Substitutions in an antibody Fv against a family 9 glycosyl transferase

Target, a family 9 glycosyl transferase or one domain of it: MLLIAPWCKKLINGKENPKNYPWWPELISLIDEPIIQVGVAGELQLVPDFRQNLSIAELTKLLSISRTWISCDSFFQHLAWDVGKPGIVLWSVSDPKIFGHPENTNLLKDRSCLAPNQFLWWEQTEHDKEKFVRPEQVIPHLR

Starting antibody Fv: VH: EVQLVESGGGLVQPGGSLRLSCAASGYDFSQRYTHWVRQAPGKGLEWVARVNQETGKTSYNQKFKGRFTLSVDNSKNTAYLQMNSLRAEDTAVYYCARVMMLWWGQGTLVTVSS VL: DIQMTQSPSSLSASVGDRVTITCRSSQSISDGDFYMLFHWYQQKPGKAPKLLIYTASDLESGVPSRFSGSGSGTDFTLTISSLQPEDFATYFCSQSNKWYITFGQGTKVEIK

Folding the sequences together gives this model.
């Protein structure tokens, strides 16, 4: 089975987090295996099996039995790296050379998408769906 | 459950050496970082160093670089902290921690005294 | 290196009081790096630190709901909404980046 951690933390100003991948429904429709979503209560549910508010111990156990995972640039990709489970990270405005791990598949559309200042809060960066890879670019990496 | 057990603490004279061990057991998965953190009696927490269990790559608090050396033995799921040229100020409980500092051992006491 | 300064260093409060502990970083760090690796710990005498809150605001399973965390910019807070006798402890914040980890100096909470 495949894990997804689709959502980054909510911004203080209420705007869409510019790191949130915008094509989860389309991507999920192309996946032909069971998917478990992890996250916190109140996040949009994308698949029937949504496990909310898991402890770190529960998350690490779930990671250990998963085939792989897909996430945005969030806490989850750092936890998965430290556990030693490689997966796919969908980047947009944050720089995978700064925040990513080389053991993961880091999918950044183009370096021109990166925000000019990587050390400010994301409330000042608008969400732009054109800054993400398309679902068909993700699928070859799920093999 | 992940279990972390430190060992190798004890009484040592100034200028001496000691090797601490952090043995891990639990889930059948690889782990990247083992951290060492110390706490002098009545004081706060101080990060000492970390080692990547898979690659052996290390990072040190600059205060300890040159005196303390980390290594791993993955056949035993163990990380080692080699402490040399020990001083009285190194007296502390030494903890190991894994999984983003979320699991801690119970600690091992190192006392450096004449 | 990034310094973490907690305030206050100690406090005394009565059972039922609302307690707030702050942690301030010496540098502004991006949400992706700093927010992800900022934690709060509780330590009781003779025991190892115990995780309370990870990534600034996410409550670890089994931690009572009276504990909460929040943060913005360089300032982070741990709040105990109604102090209980078992909350007598020292509380530490931490940050972690690719190169090192630093802790706040600790806040000792004493029950009157």
């Amino acid at each position: 089975m495949l894990l997804i951690a689709p959502w980054c933390k909510k911004l203080i100003n209420g705007k869409e987090n510019p790191k949130n991948y915008p094509w989860w429904p389309e991507l999920i429709s192309l996946i032909d295996e069971p998917i478990i979503q992890v996250g916190v209560a109140g996040e949009l549910q994308l698949v029937p099996d949504f496990r909310q508010n898991l402890s770190i111990a529960e998350l690490t156990k779930l990671l250990s039995i998963s085939r792989t995972w897909i996430s945005c640039d969030s806490f989850f990709q750092h936890l998965a790296w430290d556990v030693g489970k490689p997966g796919i990270v969908l980047w947009s405005v944050s720089d995978p050379k700064i925040f990513g791990h080389p053991e993961n598949t880091n999918l950044l559309k183009d370096r021109s998408c990166l925000a000019p200042n990587q050390f400010l809060w994301w409330e000042q960066t608008e969400h732009d769906k054109e800054k993400f890879v398309r679902p068909e670019q993700v699928i070859p990496h799920l093999r | 459950e992940v279990q972390l057990v430190e060992s190798g603490g004890g009484l040592v004279q100034p200028g001496g050496s000691l090797r601490l061990s952090c043995a891990a057991s639990g889930y059948d998965f690889s782990q990247r970082y083992t951290h060492w953190v110390r706490q002098a009696p009545g004081k706060g927490l101080e990060w000492v160093a970390r080692v990547n269990q898979e690659t052996g790559k290390t990072s040190y608090n600059q205060k300890f670089k040159g005196r303390f050396t980390l290594s791993v033995d993955n056949s035993k799921n163990t990380a080692y902290l080699q402490m040399n040229s020990l001083r009285a100020e190194d007296t502390a409980v030494y903890y190991c921690a894994r999984v983003m500092m979320l699991w801690w051992g119970q600690g091992t006491l190192v006392t450096v005294s004449s | 290196d990034i310094q973490m300064t907690q305030s206050p260093s100690s406090l005394s409060a009565s059972v039922g009081d609302r307690v707030t502990i702050t942690c301030r970083s010496s540098q502004s760090i991006s949400d992706g790096d700093f927010y992800m690796l900022f934690h709060w710990y509780q330590q009781k005498p003779g025991k190892a630190p115990k995780l309370l809150i990870y990534t600034a605001s996410d409550l670890e399973s089994g931690v009572p709901s009276r504990f909460s965390g929040s943060g913005s910019g360089t300032d982070f807070t741990l709040t105990i909404s109604s102090l209980q006798p078992e909350d007598f402890a020292t509380y530490f914040c931490s940050q972690s980046n690719k190169w090192y980890i630093t802790f706040g100096q600790g806040t000792k909470v004493e029950i009157k």

Residues marked HC (heavy chain) or LC (light chain) belong to the antibody, numbered sequentially along each chain; unmarked residues belong to the target. All structures and binding effects were computed, not measured, and may be mistaken.

The site combined a largely hydrophobic helical surface with neighboring loops. At the start, HC CDR-H3 lay against Ile56, Ala57, Thr60, Phe75, Leu79 and Asp82, while CDR-H1 reached Lys61, Ser64, Trp81 and Val83. The LC touched Lys9, Ile56, Phe75, Ile98, Phe99 and the loop from Gln118 to Trp122. Each variant was compared with its parent, the best design up to that point.

1. The first variant combined HC p.Tyr27Phe with LC p.Ser30Thr and p.Gly32Asp. HC Tyr27 had packed against Lys61, LC Ser30 had touched Phe119 and hydrogen-bonded to the Gln118 backbone, and LC Gly32 had grazed Lys19 and Trp122. It ranked worse. HC Phe27 held no stable contact, LC Thr30 kept only the packing, and LC Asp32 just brushed Lys9. Both lost contacts may have mattered.

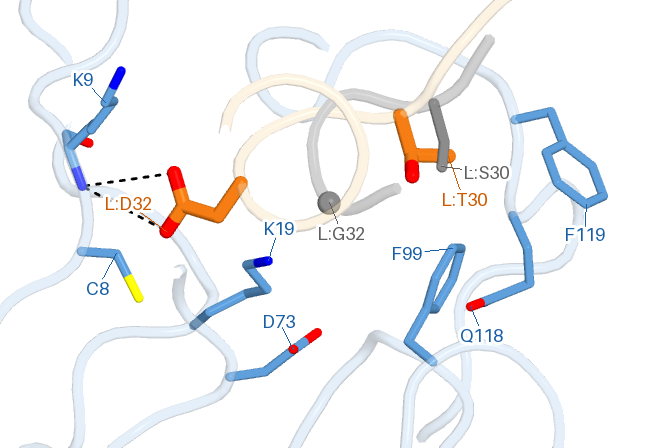
LC p.Ser30Thr and p.Gly32Asp near Lys9, Gln118 and Phe119, with old side chains gray, new ones orange and target residues blue. Each close-up shows one of several predicted models, with close polar atoms joined by dashes; the text goes by what most predictions agree on, which may be fewer bonds.

2. HC p.Gln31Val and p.Tyr33Gln were tried with LC p.Asp31Asn. HC Gln31 had skimmed Asp82 and Val83, HC Tyr33 had rested on Trp81, and LC Asp31 on Trp122. Predicted binding was stronger, and this became the parent. In a shifted pose, HC Gln33 hydrogen-bonded to the Trp81 backbone, while LC Asn31 hydrogen-bonded to Trp122 and reached Phe99. HC Val31 remained marginal. Amides both donate and accept hydrogen bonds, which plausibly suited these polar edges.

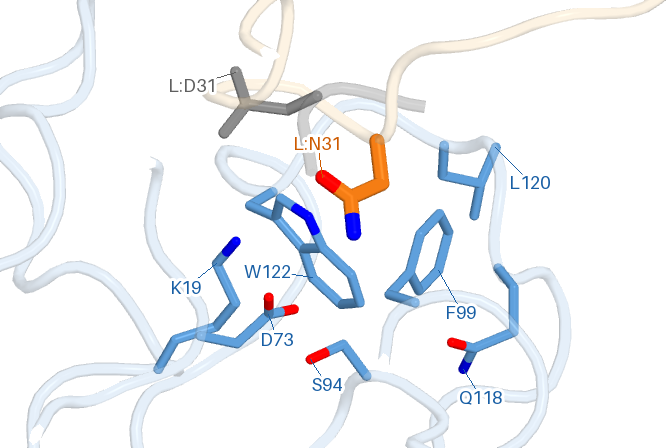
LC p.Asp31Asn with Phe99, Gln118 and Trp122.

3. In CDR-L1, LC p.Phe34Leu replaced a residue without lasting target contact, and LC p.Met36Glu one that lay on Ser74, Phe75 and His78. The variant ranked worse. LC Leu34 stayed uninvolved, but LC Glu36 and LC Asp33 both sat close to Asp73, suggesting repulsion between negative charges.

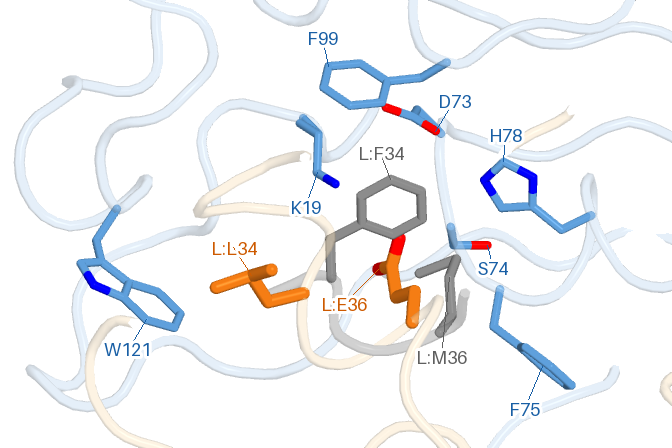
LC p.Met36Glu and p.Phe34Leu with Asp73, Ser74 and Phe75.

4. Next came LC p.Asp33His and p.Asn97Phe. LC Asp33 had formed a salt bridge with Lys19 and contacted Asn17 and Trp122; LC Asn97 had hardly reached Trp81. The pair ranked better and was carried forward. LC His33 hydrogen-bonded to Asp73 and His78 and packed against Phe99, while LC Phe97 covered Ile98 and Phe99. Removing an acid near Asp73 and burying hydrophobic surface probably outweighed the lost salt bridge.

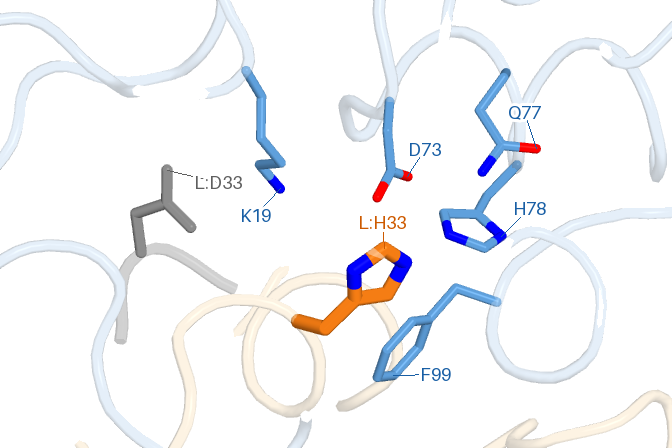
LC p.Asp33His with Lys19, Asp73, His78 and Phe99, the parent laid onto the variant's pose.

5. HC p.Arg32Lys was paired with LC p.Tyr54Glu. HC Arg32 had bonded backbone to backbone with Val83, and LC Tyr54, a framework residue, had leaned on Ile56 and Phe75. Predicted binding was far weaker. HC Lys32 preserved the backbone bond, whereas LC Glu54 lost Phe75. Trading an aromatic ring for a charge on this hydrophobic patch seemed the likelier cause.

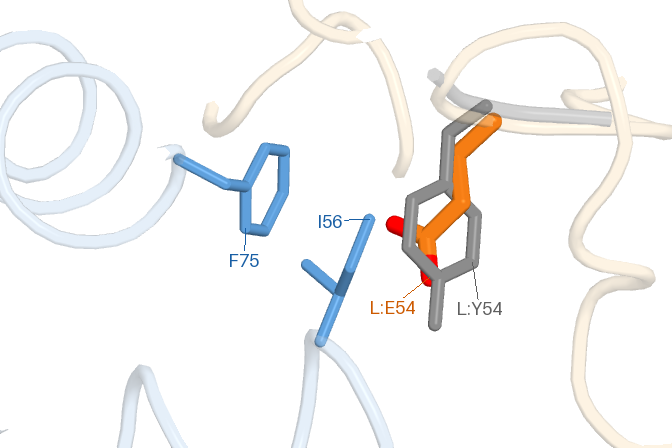
LC p.Tyr54Glu beside Ile56 and Phe75.

6. HC p.Tyr27Leu and LC p.Phe97Pro each removed an aromatic ring. HC Tyr27 had packed against Lys61 and hydrogen-bonded to its backbone, and LC Phe97 had covered Ile98 and Phe99. This variant ranked worse. HC Leu27 lost steady contact, as phenylalanine had, and LC Pro97 only grazed Ile98. The smaller side chains apparently lacked the reach.

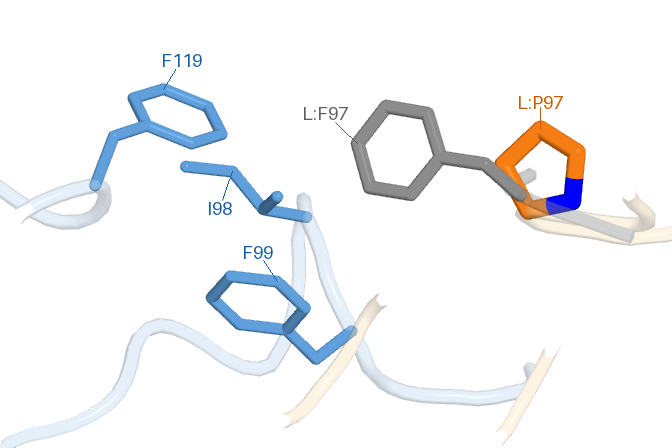
LC p.Phe97Pro with Ile98, Phe99 and Phe119.

7. HC p.His35Gln altered a hydrogen-bond partner of Asp82, while LC p.Ser57Gly altered a residue with no regular target contact in the parent. The result ranked far worse. The complex could not be modelled with confidence, so disruption of the Asp82 bond was only a possible explanation.

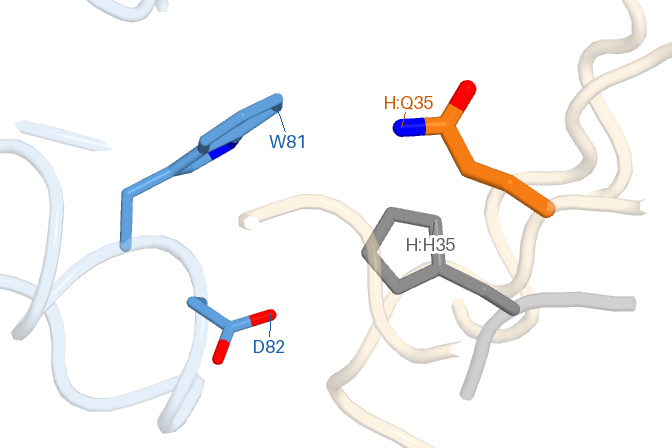
HC p.His35Gln with Trp81 and Asp82.

8. LC p.Tyr54Phe removed a hydroxyl from the ring on Ile56 and Phe75, and LC p.Phe97Asn restored the original residue in place of the ring on Ile98 and Phe99. Predicted binding became much weaker. LC Phe54 kept both partners, but LC Asn97 held none, and the pose shifted, separating HC Arg50 and HC Lys57 from Glu103. The lost packing probably contributed, although the hydroxyl may also have mattered.

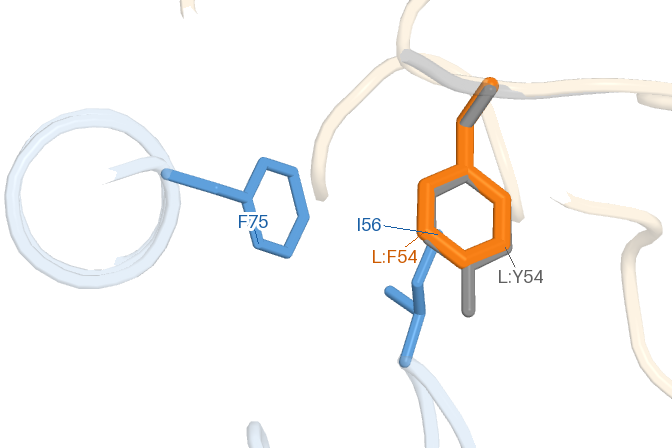
LC p.Tyr54Phe beside Ile56 and Phe75.

9. Two arginines entered through HC p.Leu102Arg and LC p.Ser57Arg. HC Leu102 had sat against Ile56 and Ala57, while LC Ser57 had no steady partner. The combination ranked far worse. HC Arg102 retained only Ile56, HC Trp103 also lost Ala57, and LC Arg57 found no partner. A long, charged side chain probably fitted this nonpolar helix surface poorly.

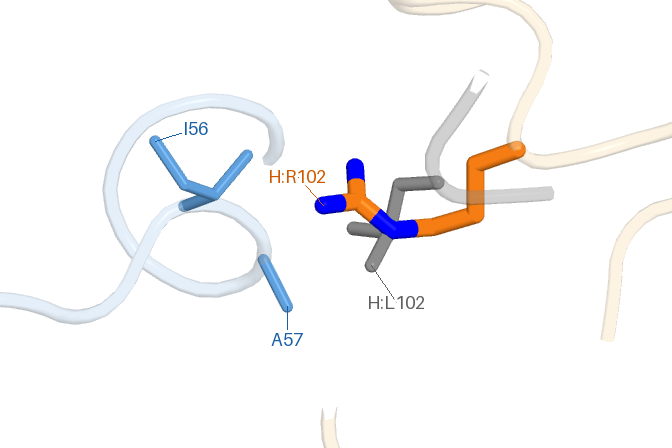
HC p.Leu102Arg with Ile56 and Ala57.

10. HC p.Met100Arg came with LC p.Tyr54Leu and p.Ser57Asp. HC Met100 had nestled among Ile56, Phe75 and Leu79, its backbone bonded to Asp82. LC Tyr54 had shared Ile56 and Phe75, and LC Ser57 had no settled contact. Predicted binding was far weaker, and no reliable pose emerged. Disturbing the hydrophobic center from both chains was a plausible cause, though every variant changing LC Ser57 also fared badly, for reasons its contacts did not reveal.

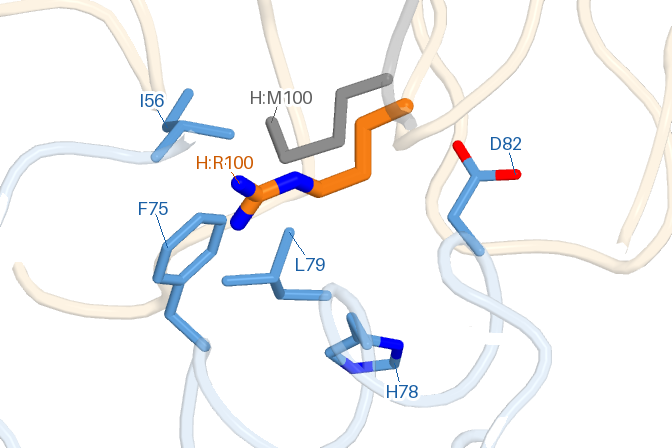
HC p.Met100Arg with Ile56, Phe75, Leu79 and Asp82, the variant laid onto the parent's pose.

11. HC p.Val31Pro replaced a residue that brushed Val83, and LC p.Thr55Ser one that packed against Phe75. The ranking was essentially unchanged, and the parent stayed. HC Pro31 skimmed Ser64 and Val83, LC Ser55 loosened on Phe75, and HC Phe29 gained Thr60. These small changes may have been unimportant or may have offset each other.

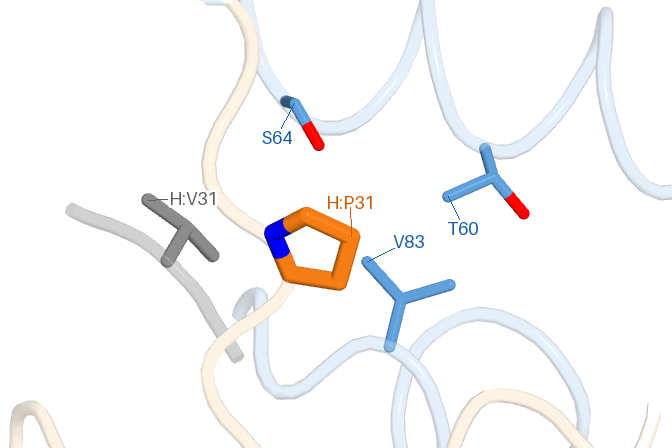
HC p.Val31Pro with Thr60, Ser64 and Val83, the parent laid onto the variant's pose.

12. HC p.Ser30Asp and LC p.Tyr35Glu introduced acids where neither old residue had consistently touched the target. This variant ranked better and became the parent. HC Asp30 merely grazed Ser64 and Val83, and LC Glu35 remained unengaged. However, HC Asp28 gained a salt bridge with Lys61, and HC Phe29 packed against Thr60 and Lys61. The benefit was probably indirect, perhaps a better-seated CDR-H1.

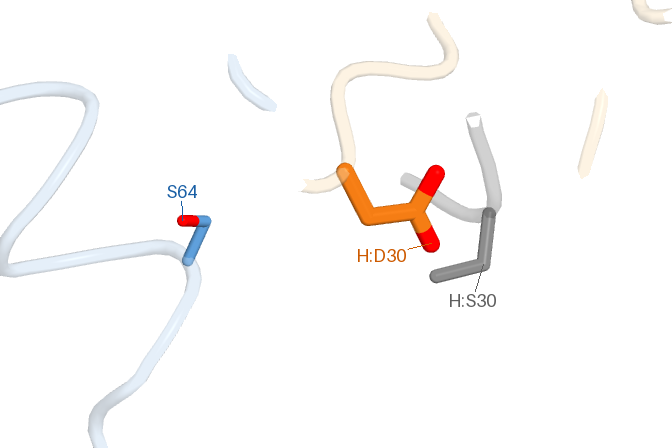
HC p.Ser30Asp near Ser64, the parent laid onto the variant's pose.

13. HC p.Asp28Ser was combined with LC p.Ile29Ser and p.Leu37Trp. HC Asp28 had paired with Lys61, LC Ile29 had touched Phe119, and LC Leu37 had touched His78. Predicted binding was weaker. The salt bridge disappeared, LC Ser29 scarcely reached Phe119, and LC Trp37 simply kept His78. The two serines likely gave up more than the larger ring could add.

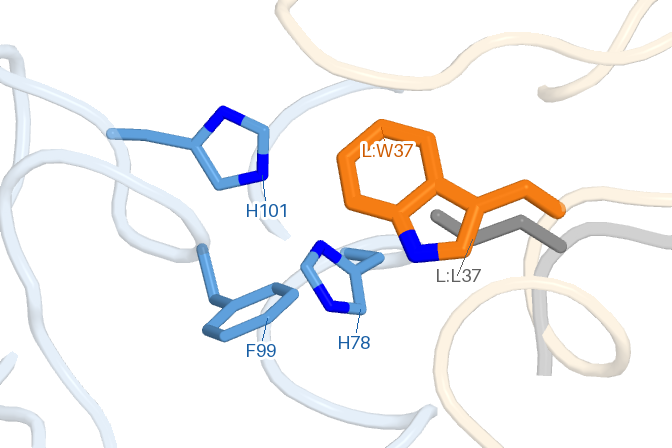
LC p.Leu37Trp with His78, Phe99 and His101.

14. HC p.Met100Arg returned, now with LC p.Thr55Ile. HC Met100 had contacted Ile56, Phe75, Leu79 and Asp82, and LC Thr55 had rested on Phe75. The variant ranked far worse. LC Ile55 added Ile56, but HC Arg100 left Phe75 and Leu79 and hydrogen-bonded to Thr60. The pose shifted, breaking the bonds from HC Asp28 to Lys61 and HC Gln33 to Asp82. The hydrophobic pocket seemed unsuited to a charge, even with an acid nearby.

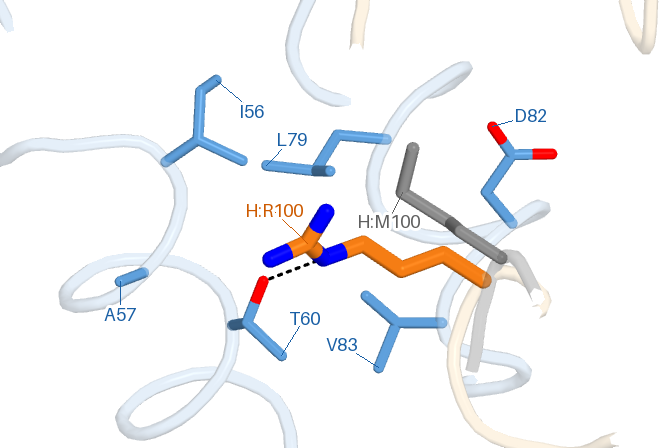
HC p.Met100Arg with Ile56, Thr60, Leu79 and Asp82, the parent laid onto the variant's pose.

15. HC p.Gln33Arg and p.Met100Phe were tested together. HC Gln33 had touched Trp81 and hydrogen-bonded to Asp82, and HC Met100 had spanned Ile56, Phe75 and Leu79. Predicted binding weakened. HC Arg33 gained a salt bridge with Glu103 but lacked the Asp82 hydrogen bond, and HC Phe100 lost Ile56 and Leu79. A rigid ring may have filled the pocket less well than flexible methionine.

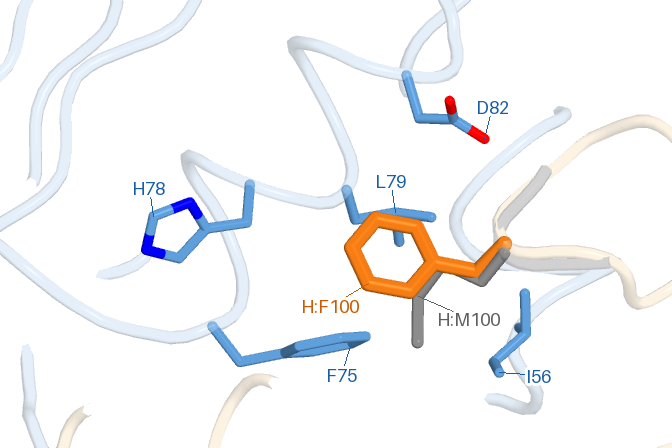
HC p.Met100Phe with Ile56, Phe75 and Leu79.

16. HC p.Thr55Gly and LC p.Trp99Gly removed two side chains. HC Thr55 had just reached Glu103, while LC Trp99 had packed against Trp81, His101 and Pro102 and hydrogen-bonded to His101. The variant ranked better and replaced the parent. HC Gly55 had no stable contact, and LC Gly99 only grazed Trp81. The contacts did not explain the gain; relief of crowding or loop strain was one possibility.

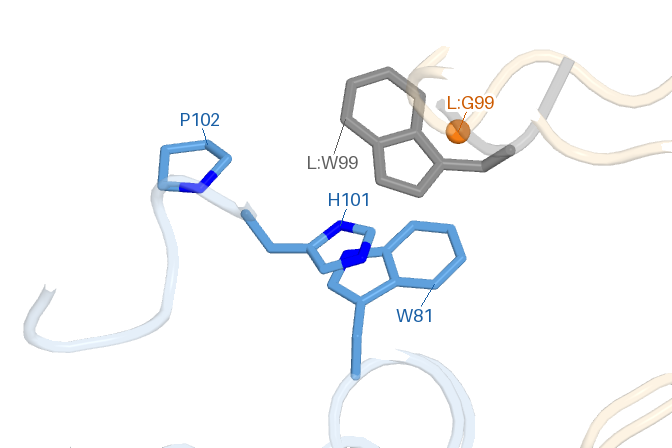
LC p.Trp99Gly with Trp81, His101 and Pro102.

17. LC p.Met36Phe and p.Phe97Tyr changed the residues lying on Ser74 and Phe75 and on Ile98 and Phe99, respectively. They ranked worse. LC Phe36 kept its partners and added Lys9, but LC Tyr97 lost Phe99 and only brushed Ile98 and Phe119. As with proline and asparagine there, poorer coverage of this hydrophobic pair was the likely cost.

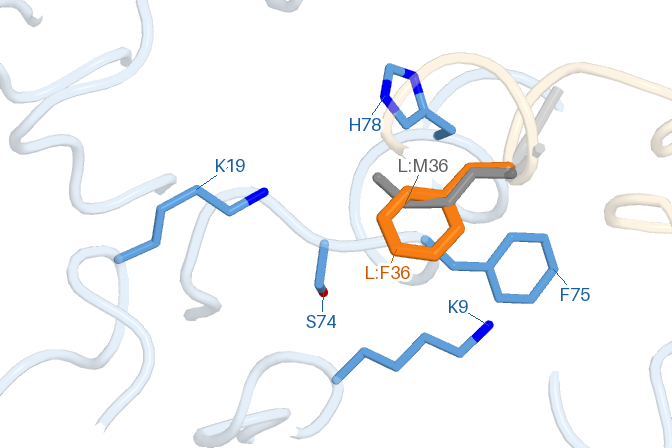
LC p.Met36Phe with Lys9, Ser74 and Phe75.

The best design was variant 16, which ranked far better than the start and had a confidently predicted interface. It carried HC p.Ser30Asp, p.Gln31Val, p.Tyr33Gln and p.Thr55Gly, with LC p.Asp31Asn, p.Asp33His, p.Tyr35Glu, p.Asn97Phe and p.Trp99Gly.

Final antibody Fv: VH: EVQLVESGGGLVQPGGSLRLSCAASGYDFDVRQTHWVRQAPGKGLEWVARVNQEGGKTSYNQKFKGRFTLSVDNSKNTAYLQMNSLRAEDTAVYYCARVMMLWWGQGTLVTVSS VL: DIQMTQSPSSLSASVGDRVTITCRSSQSISNGHFEMLFHWYQQKPGKAPKLLIYTASDLESGVPSRFSGSGSGTDFTLTISSLQPEDFATYFCSQSFKGYITFGQGTKVEIK

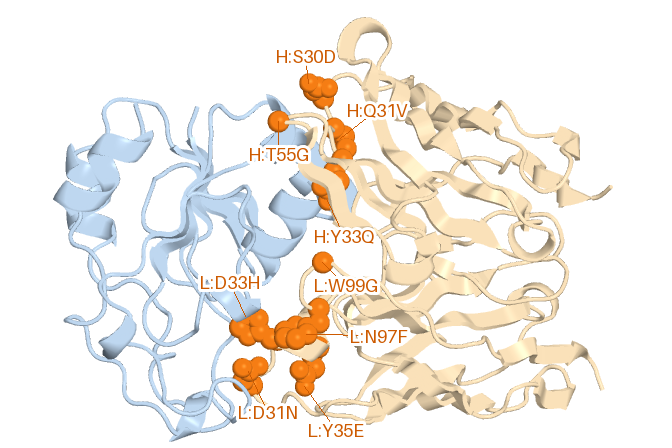
The whole final complex, target pale blue and antibody pale orange, with side chains that differ from the start as orange spheres.

No substitution was tested alone, so the lessons for individual positions remained inferences. The predictions favored uncharged, hydrophobic coverage of Ile56, Ala57, Phe75 and Leu79, supplied by flexible HC Met100, aliphatic HC Leu102, and aromatic HC Trp103 and LC Tyr54, with LC Met36 alongside. At the second hydrophobic patch, Ile98 and Phe99, they favored phenylalanine at LC position 97.

Around these patches, the preferred designs offered neutral hydrogen-bonding groups: HC Gln33 and HC His35 for Asp82, and LC Asn31 for the Gln118 to Trp122 loop, with LC His33 beside Phe99. Charges suited places with an opposite partner, as HC Asp28 had in Lys61 and HC Arg50 in Glu103.

The predictions argued against charges on the hydrophobic center, acids near Asp73, and replacing HC Tyr27, LC Tyr54 or LC Ser57. They did not require bulk everywhere, since the best design had glycine at both HC position 55 and LC position 99.